The starting design is an antibody Fv modelled against an ANTAR domain-containing protein from Streptomyces. Nothing here is measured in a lab: a prediction model supplies the structures, and its assessment of the interface decides each effect.

Target sequence: MRAEISQLQEAVVSHAVVDQAIGVVVTLGGLRPDEGFQVLREVSQHTNVKLRQVSEQIVDWVHSERLSDEIRAALDKALATVRST

Starting design: VH: EVQLVESGAEVKKPGSSVKVSCKASGGDFRNYIISWVRQAPGQGLEWMGRILPAFNLKRYAQKFQGRVTITADESTSTAYMELSSLRSEDTAVYYCARTDFLLPPAPFDYWGQGTTVTVSS VL: QSALTQPASVSGSLGQSVTISCTGTSSDVGSDDKVSWYQQHPGKAPNLMIYDTKRHSGVSNRFSGSKSGNTASLTISGLQAEDEADYYCSSLDSDGQYVFGGGTKLTVL

This is the structural model for those sequences.
Amino acid sequence: MRAEISQLQEAVVSHAVVDQAIGVVVTLGGLRPDEGFQVLREVSQHTNVKLRQVSEQIVDWVHSERLSDEIRAALDKALATVRST
Amino acid sequence: EVQLVESGAEVKKPGSSVKVSCKASGGDFRNYIISWVRQAPGQGLEWMGRILPAFNLKRYAQKFQGRVTITADESTSTAYMELSSLRSEDTAVYYCARTDFLLPPAPFDYWGQGTTVTVSS
Amino acid sequence: QSALTQPASVSGSLGQSVTISCTGTSSDVGSDDKVSWYQQHPGKAPNLMIYDTKRHSGVSNRFSGSKSGNTASLTISGLQAEDEADYYCSSLDSDGQYVFGGGTKLTVL
């Protein structure tokens, strides 16, 4: 029971940070929510960084103004792709 | 095409406050970081703090913590900086400057014209 | 609190090259930190010239930025009279504070 509760709590936190990162990208890019998720997935795929870790970096970025060059380059490319469609 | 226009010069007494405005145009204000940078006569540039208006996220330079308040109004694309408990050493030109948070990073790539604040008795 | 150290002044003759240094700690100028360079003429707002090693839009290719260890450098080649100005470096420190160097006055002889 305690281990199951801990695993559920971690899953809730993981989904929350992904949703927060979608919110960041949607707000900054003027995107629809489904497009925001698409951007994060493309960043994750191009960098081979897990979606949660990409999301954590995106959320941290608005507070720190720091984003790794690799994630930033993939983000720029993903945003350009979504806007052109 | 991005332009930052600041409010006019001010003369203040010690112990009072000043509030400088910075109206942005020509871009997407949601993506801006608005920073405030001052320069005393014959001195260098000094960062005071910034706001990311889209999220109302603020950060202040440690030196000004407790005296500076930075705000923004998205509906008018205007940022504000208020400095309280003014002293003669606060006499300076106060600049706003933007960074576009979404475009490739170029910190402080556009600057206001500067607002001269004179603090004298 | 981090500090960025610049020489107070540098000079060069028309057509020559000069280099302005900006030295900090590894947390300010290290391999992952990016330095920006600003030019300021008297009575005017600063103007972004270089971010890291990239020139800002409209900046002459006579301006270049480099970094080695904890020192960033701005190099101006083919000096012209209009290059006479104050030059500032800046970086974002590990505490999320922007820091400016003390500025360097460039005199063109």

Binder residues carry H: (heavy chain) or L: (light chain), and target residues have no prefix. Numbering runs sequentially along each chain.

H:Phe55, H:Leu57, H:Phe101 and H:Leu102 cover a largely hydrophobic helical surface that includes Val24, Leu28, Trp61 and Val62. Beside it, a target loop presents Glu65 to H:Arg50 and L:Tyr98, and Arg66 to L:Asp33. L:Lys34 pairs with Asp69, and the CDR-H3 backbone hydrogen-bonds to Arg72. Each mutant is built from and compared with the reference, the best design so far.

## Mutant 1

H:p.Asn31Ser, H:p.Arg59Gln and H:p.Leu102Thr are computed to be strongly unfavorable. In the reference, H:Asn31 and H:Arg59 hydrogen-bond to the backbones of Leu28 and His63 respectively, while H:Leu102 rests against Leu28 and Leu79. The shorter replacements may not reach these partners, but the mutant cannot be placed reliably enough to tell.

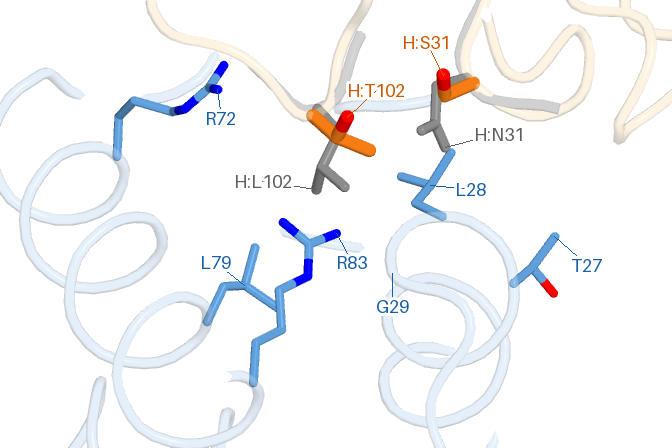
H:p.Leu102Thr and H:p.Asn31Ser are overlaid on the reference pose near Leu28, Arg72 and Leu79, with old side chains gray, new ones orange and target residues blue. Dashes in these pictures mark polar contacts in a single prediction; only those that persist from model to model count as bonds in the text.

## Mutant 2

The predicted effect of H:p.Arg30Ser, H:p.Asn31Trp, H:p.Leu103Asp and H:p.Pro105Glu is strongly negative. H:Arg30 and H:Pro105 originally just graze the target, and H:Leu103 bonds to Arg72 through its backbone. The new arrangement is uncertain. Tryptophan may be too bulky for the place of H:Asn31 beside Leu28, and adding acids near Arg72 does not rescue the combination.

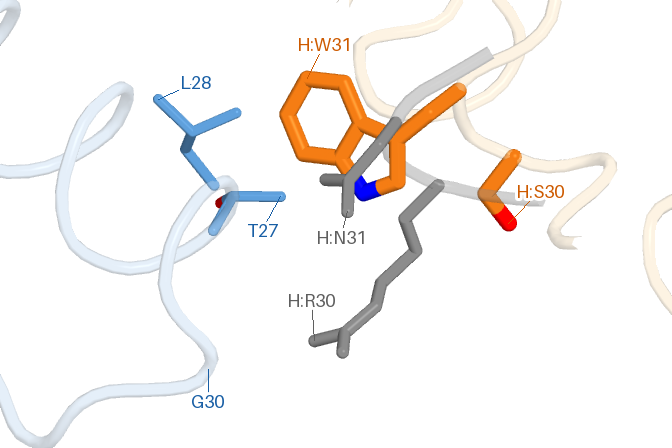
H:p.Asn31Trp and H:p.Arg30Ser appear with Thr27, Leu28 and Gly30.

## Mutant 3

H:p.Arg30Lys, H:p.Phe55Leu, H:p.Leu102Met and H:p.Leu103Ser are computed to be about neutral, and are not kept. H:Lys30 gains a hydrogen bond to the Thr27 backbone, while H:Leu55 gives up Val24 and Leu28, and H:Met102 gives up Leu79. These changes may cancel. The bonds to Arg72 survive, plausibly because they use the binder's main chain.

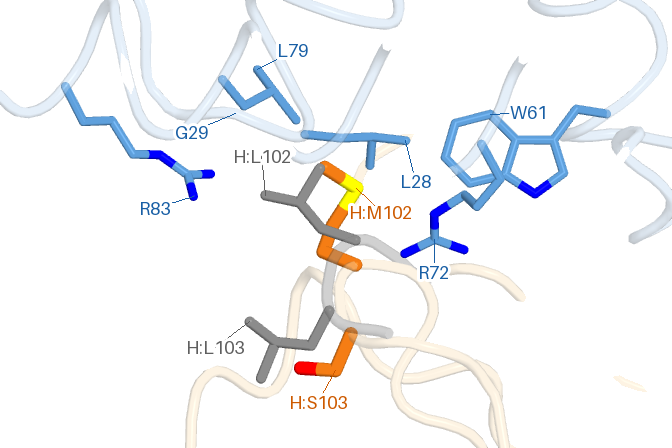
H:p.Leu102Met and H:p.Leu103Ser appear with Leu28, Trp61, Arg72 and Leu79.

## Mutant 4

Combining H:p.Asn31Leu, H:p.Arg50Tyr, H:p.Arg59Ser and L:p.Tyr98Arg has a large negative predicted effect. The edits remove the side chains that bond to Glu65 and to the backbones of Leu28 and His63. No dependable placement emerges, so the loss of this polar network is a likely cause that cannot be pinned on one edit.

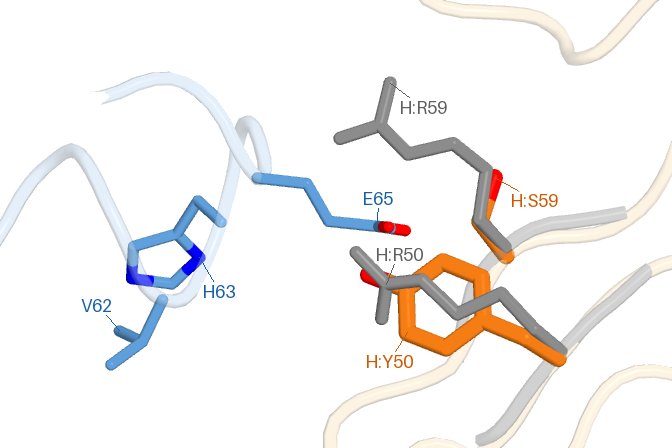
H:p.Arg50Tyr and H:p.Arg59Ser are overlaid on the reference pose beside Val62, His63 and Glu65.

## Mutant 5

With H:p.Asn31His, H:p.Ala54Tyr and L:p.Tyr98Asn, the result is computed to be highly unfavorable. The model does not settle on a binding mode. Asparagine is probably too short to reproduce the bond from L:Tyr98 to Glu65, and tyrosine could crowd Thr27, which H:Ala54 only brushes.

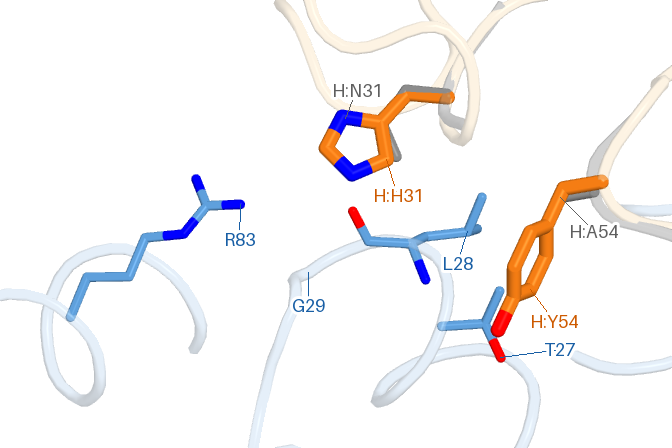
H:p.Ala54Tyr and H:p.Asn31His are overlaid on the reference pose near Thr27, Leu28 and Gly29.

## Mutant 6

The predicted effect of H:p.Asn31Gln, H:p.Ile33Phe, H:p.Leu102Met and L:p.Gly96Ser is positive, and this mutant becomes the reference. Where L:Gly96 has no consistent partner, L:Ser96 hydrogen-bonds to Arg66 and the Ser64 backbone. H:Gln31 preserves the Leu28 contacts, H:Phe33 stays against Glu65, and H:Met102 trades Leu79 for Trp61. Elsewhere, H:Phe55 loses Val62. The added hydroxyl is a plausible source of the gain, though it is not tested alone.

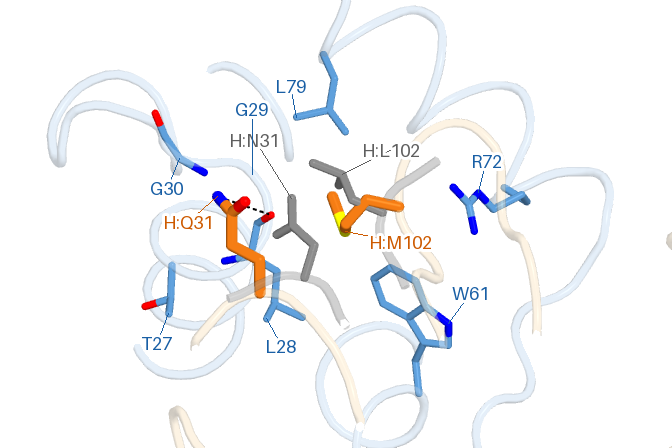
H:p.Leu102Met and H:p.Asn31Gln appear with Leu28, Trp61, Arg72 and Leu79.

## Mutant 7

H:p.Arg50Ala, H:p.Phe55Tyr and L:p.Ser96Tyr are computed to be very unfavorable. Alanine cannot replace the salt bridge from H:Arg50 to Glu65. The tyrosines may also put a hydroxyl against nonpolar Val24 and Leu28 and overfill the space beside Ser64, though the mutant's own contacts are unresolved.

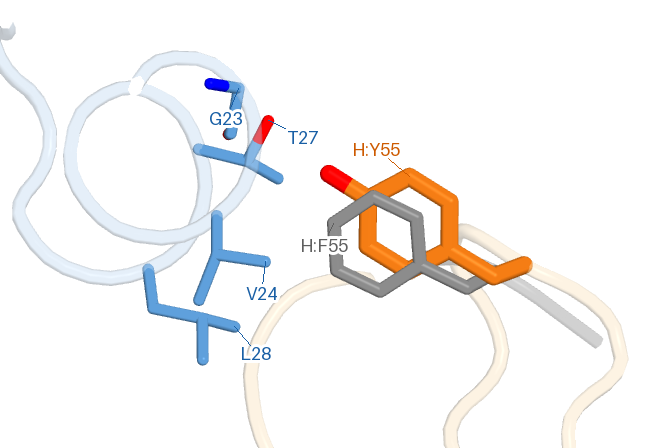
H:p.Phe55Tyr is overlaid on the reference pose beside Gly23, Val24, Thr27 and Leu28.

## Mutant 8

For H:p.Phe33Thr, H:p.Arg59Phe, L:p.Ser94Gly and L:p.Ser96Arg, the predicted effect is negative. H:Thr33 scarcely reaches Glu65, and the bonds from H:Arg59 and H:Arg50 to the His63 backbone disappear. L:Arg96 takes up that backbone but lacks serine's bond to Arg66, perhaps because like charges repel. The binder shifts, and fresh contacts with Trp61 and Val62 apparently do not compensate.

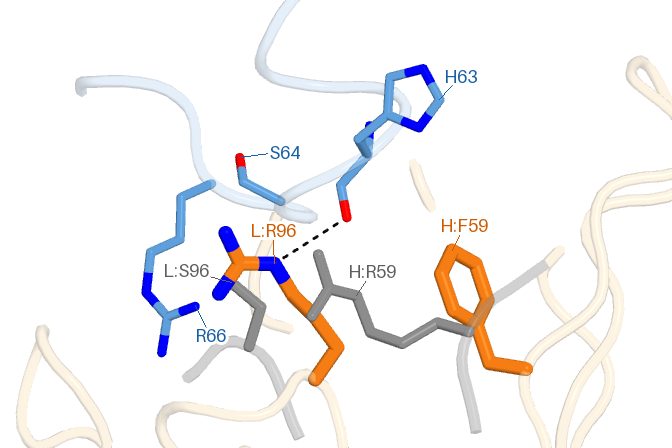
L:p.Ser96Arg and H:p.Arg59Phe appear with His63, Ser64 and Arg66.

## Mutant 9

Together, H:p.Arg30Tyr, H:p.Arg50Leu, L:p.Ser27Tyr and L:p.Asp93Asn are computed to be strongly unfavorable. H:Arg30 and L:Ser27 are peripheral, and L:Asp93 meets Arg66 through its backbone. Although the resulting complex is too uncertain to read, suspicion falls on H:Leu50, which offers Glu65 no countercharge.

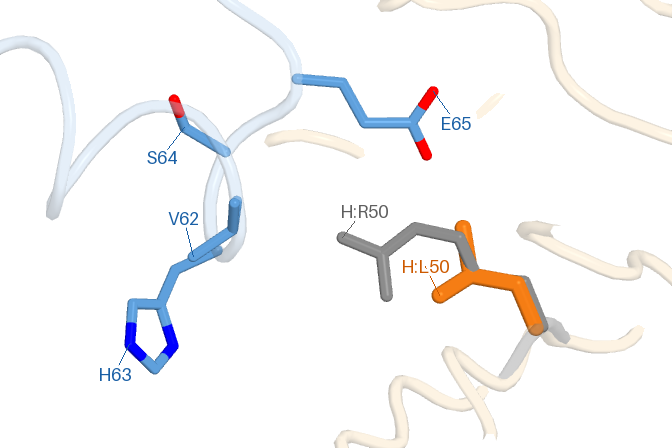
H:p.Arg50Leu is overlaid on the reference pose near Val62, His63, Ser64 and Glu65.

## Mutant 10

H:p.Phe55Trp, H:p.Phe101Glu, L:p.Asp33Thr and L:p.Leu92Ala have a large negative predicted effect. With no trustworthy placement, the old contacts offer the only clues. Glutamate would bring a charge to the nonpolar Leu28 and Trp61, threonine forfeits the Arg66 salt bridge, and alanine offers less surface to Glu65 and Arg66. Tryptophan may also crowd Val24.

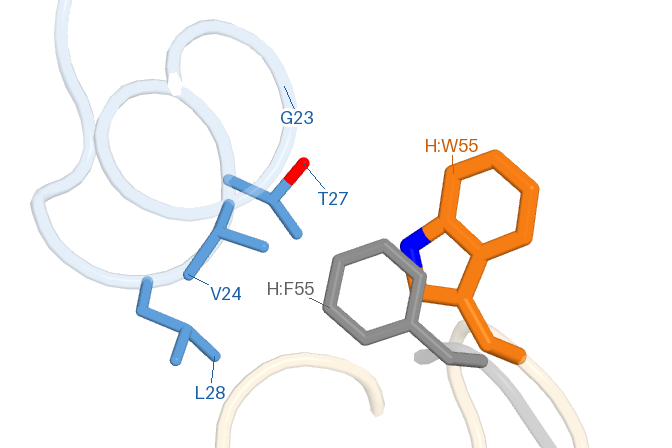
H:p.Phe55Trp is overlaid on the reference pose beside Gly23, Val24, Thr27 and Leu28.

## Mutant 11

The set H:p.Leu57Met, L:p.Asp33Asn and L:p.Asp93Ile is computed to be highly unfavorable. H:Met57 keeps Val62 and His63, and L:Ile93 keeps its backbone bond to Arg66. However, L:Asn33 reduces the Arg66 salt bridge to a hydrogen bond, and L:Ser96 loses its bond to that arginine. Both acid replacements are neutral, which suggests that Arg66 needs negative charge nearby.

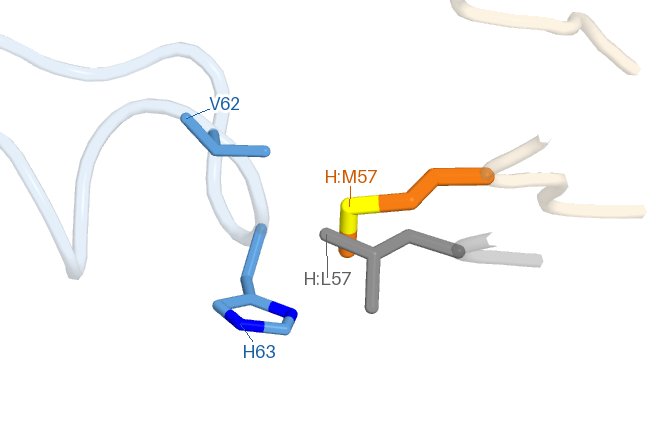
H:p.Leu57Met appears with Val62 and His63.

## Mutant 12

H:p.Thr99Arg, H:p.Phe101Ile and H:p.Leu103Ser are computed to be favorable, and all pass into the reference. H:Thr99 only skims Glu65, whereas the longer H:Arg99 forms a salt bridge to it alongside H:Arg50. H:Ile101 retains Leu28 and Trp61 and adds Val62, which H:Phe33 now also touches. H:Ser103 exchanges leucine's contacts with Asp76 and Leu79 for a backbone bond to Arg72.

The added charge pairing and Val62 coverage seem to outweigh the contacts lost between H:Gln31 and Leu28, H:Arg59 and His63, and H:Met102 and Arg72.

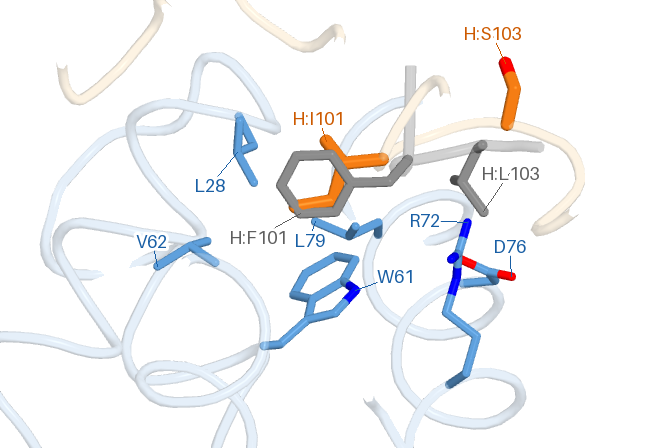
H:p.Phe101Ile and H:p.Leu103Ser appear with Leu28, Trp61, Val62, Arg72, Asp76 and Leu79.

## Mutant 13

The predicted effect of H:p.Arg50Leu, H:p.Leu57Pro, L:p.Ser94Asp and L:p.Ser96Ile is strongly negative. H:Leu50 loses the Glu65 salt bridge and the His63 backbone bond, H:Pro57 leaves His63, and L:Ile96 drops the bond to Arg66. Coverage of Val62 also thins. H:Arg59 picks up both His63 and Glu65, but this seems too little to offset the combined losses.

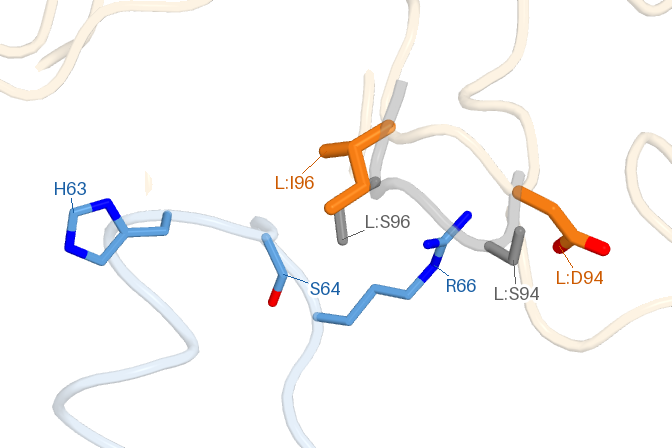
L:p.Ser96Ile and L:p.Ser94Asp appear with His63, Ser64 and Arg66.

## Mutant 14

With H:p.Arg99Ala, L:p.Asp32Ser and L:p.Lys54Thr, the change is computed to be unfavorable. Alanine removes a Glu65 salt bridge, and H:Phe33 and H:Ile101 lose Val62, although some backbone bonds form elsewhere. Neither light-chain position contacts the target consistently before or after, so this is the clearest indication that H:Arg99 contributes.

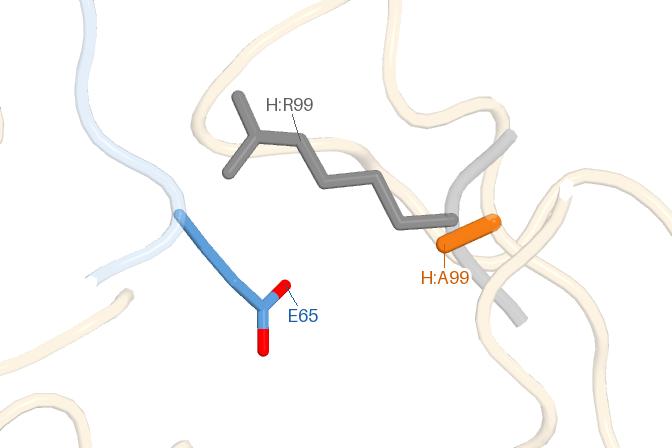
H:p.Arg99Ala appears with Glu65.

## Mutant 15

H:p.Arg99Met, L:p.Leu92Tyr and L:p.Ser96Tyr give a large negative predicted effect. Methionine is long but uncharged and hardly engages Glu65. L:Tyr96 lacks serine's bond to Arg66, and H:Met102 comes away from Leu28. L:Tyr92 does gain contacts with Ser64 and Arg66, but these apparently cannot stand in for the ones lost.

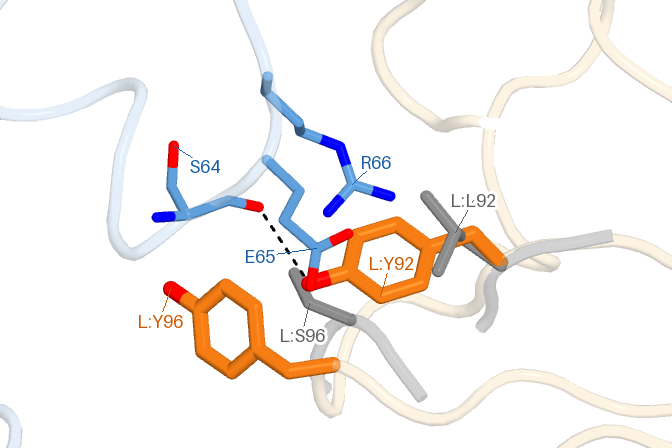
L:p.Leu92Tyr and L:p.Ser96Tyr appear near Ser64, Glu65 and Arg66, with the reference overlaid on the mutant's pose.

## Mutant 16

H:p.Phe33Tyr, H:p.Pro104Ser, L:p.Asp33Asn and L:p.Ser96Gly are computed to be very unfavorable. H:Tyr33 swaps nonpolar contact with Val62 for a bond to its backbone, and H:Ser104 merely brushes Arg72. Arg66 again has its salt bridge reduced to a hydrogen bond, and it loses the serine altogether. As in mutant 11, weaker support for Arg66 is the likely cause, despite new hydrogen bonds elsewhere.

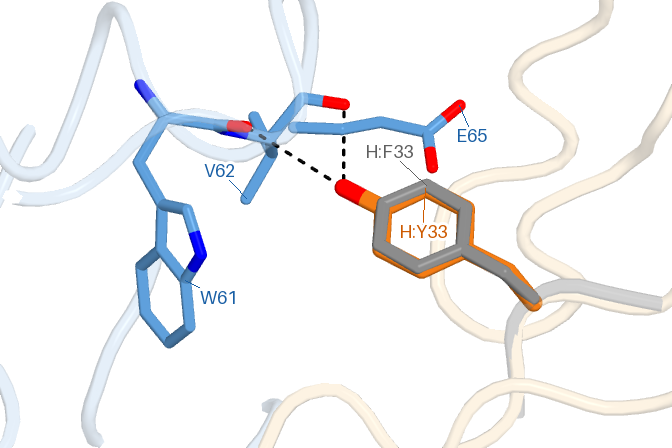
H:p.Phe33Tyr appears near Trp61, Val62 and Glu65, with the reference overlaid on the mutant's pose.

## The final reference

Mutant 12 is the best design overall, and its predicted interface is far better than the starting one. It carries H:p.Asn31Gln, H:p.Ile33Phe, H:p.Leu102Met and L:p.Gly96Ser from mutant 6, plus H:p.Thr99Arg, H:p.Phe101Ile and H:p.Leu103Ser.

Final design: VH: EVQLVESGAEVKKPGSSVKVSCKASGGDFRQYFISWVRQAPGQGLEWMGRILPAFNLKRYAQKFQGRVTITADESTSTAYMELSSLRSEDTAVYYCARRDIMSPPAPFDYWGQGTTVTVSS VL: QSALTQPASVSGSLGQSVTISCTGTSSDVGSDDKVSWYQQHPGKAPNLMIYDTKRHSGVSNRFSGSKSGNTASLTISGLQAEDEADYYCSSLDSDSQYVFGGGTKLTVL

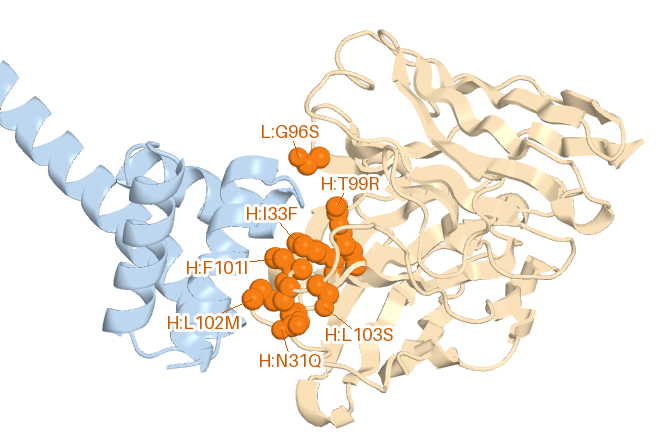
The whole final complex shows the target in pale blue, the binder in pale orange and side chains that differ from the start as orange spheres.

## What the target wants

The predictions favor matching the charges of the target loop. Glu65 is best served by H:Arg50 and H:Arg99, with a hydrogen bond from L:Tyr98. Arg66 is best served by the acidic L:Asp33 and the small hydroxyl side chain of L:Ser96, with L:Leu92 lying along the loop. The pairing of L:Lys34 with Asp69 persists but is untested.

On the helical surface, the predictions favor nonpolar side chains: H:Phe33, H:Phe55, H:Leu57, H:Ile101 and H:Met102 cover Val24, Leu28, Trp61 and Val62, with some freedom in shape. Arg72 is held by the CDR-H3 backbone, where a residue as small as H:Ser103 suffices. At H:31, only the amides asparagine and glutamine occur in designs that fare well.

Because edits always come in groups, each preference is an inference. On that basis, the predictions argue against neutralizing the partners of Glu65 or Arg66, placing bulky residues at L:96, enlarging H:Phe55, or putting acids into CDR-H3 near the hydrophobic surface.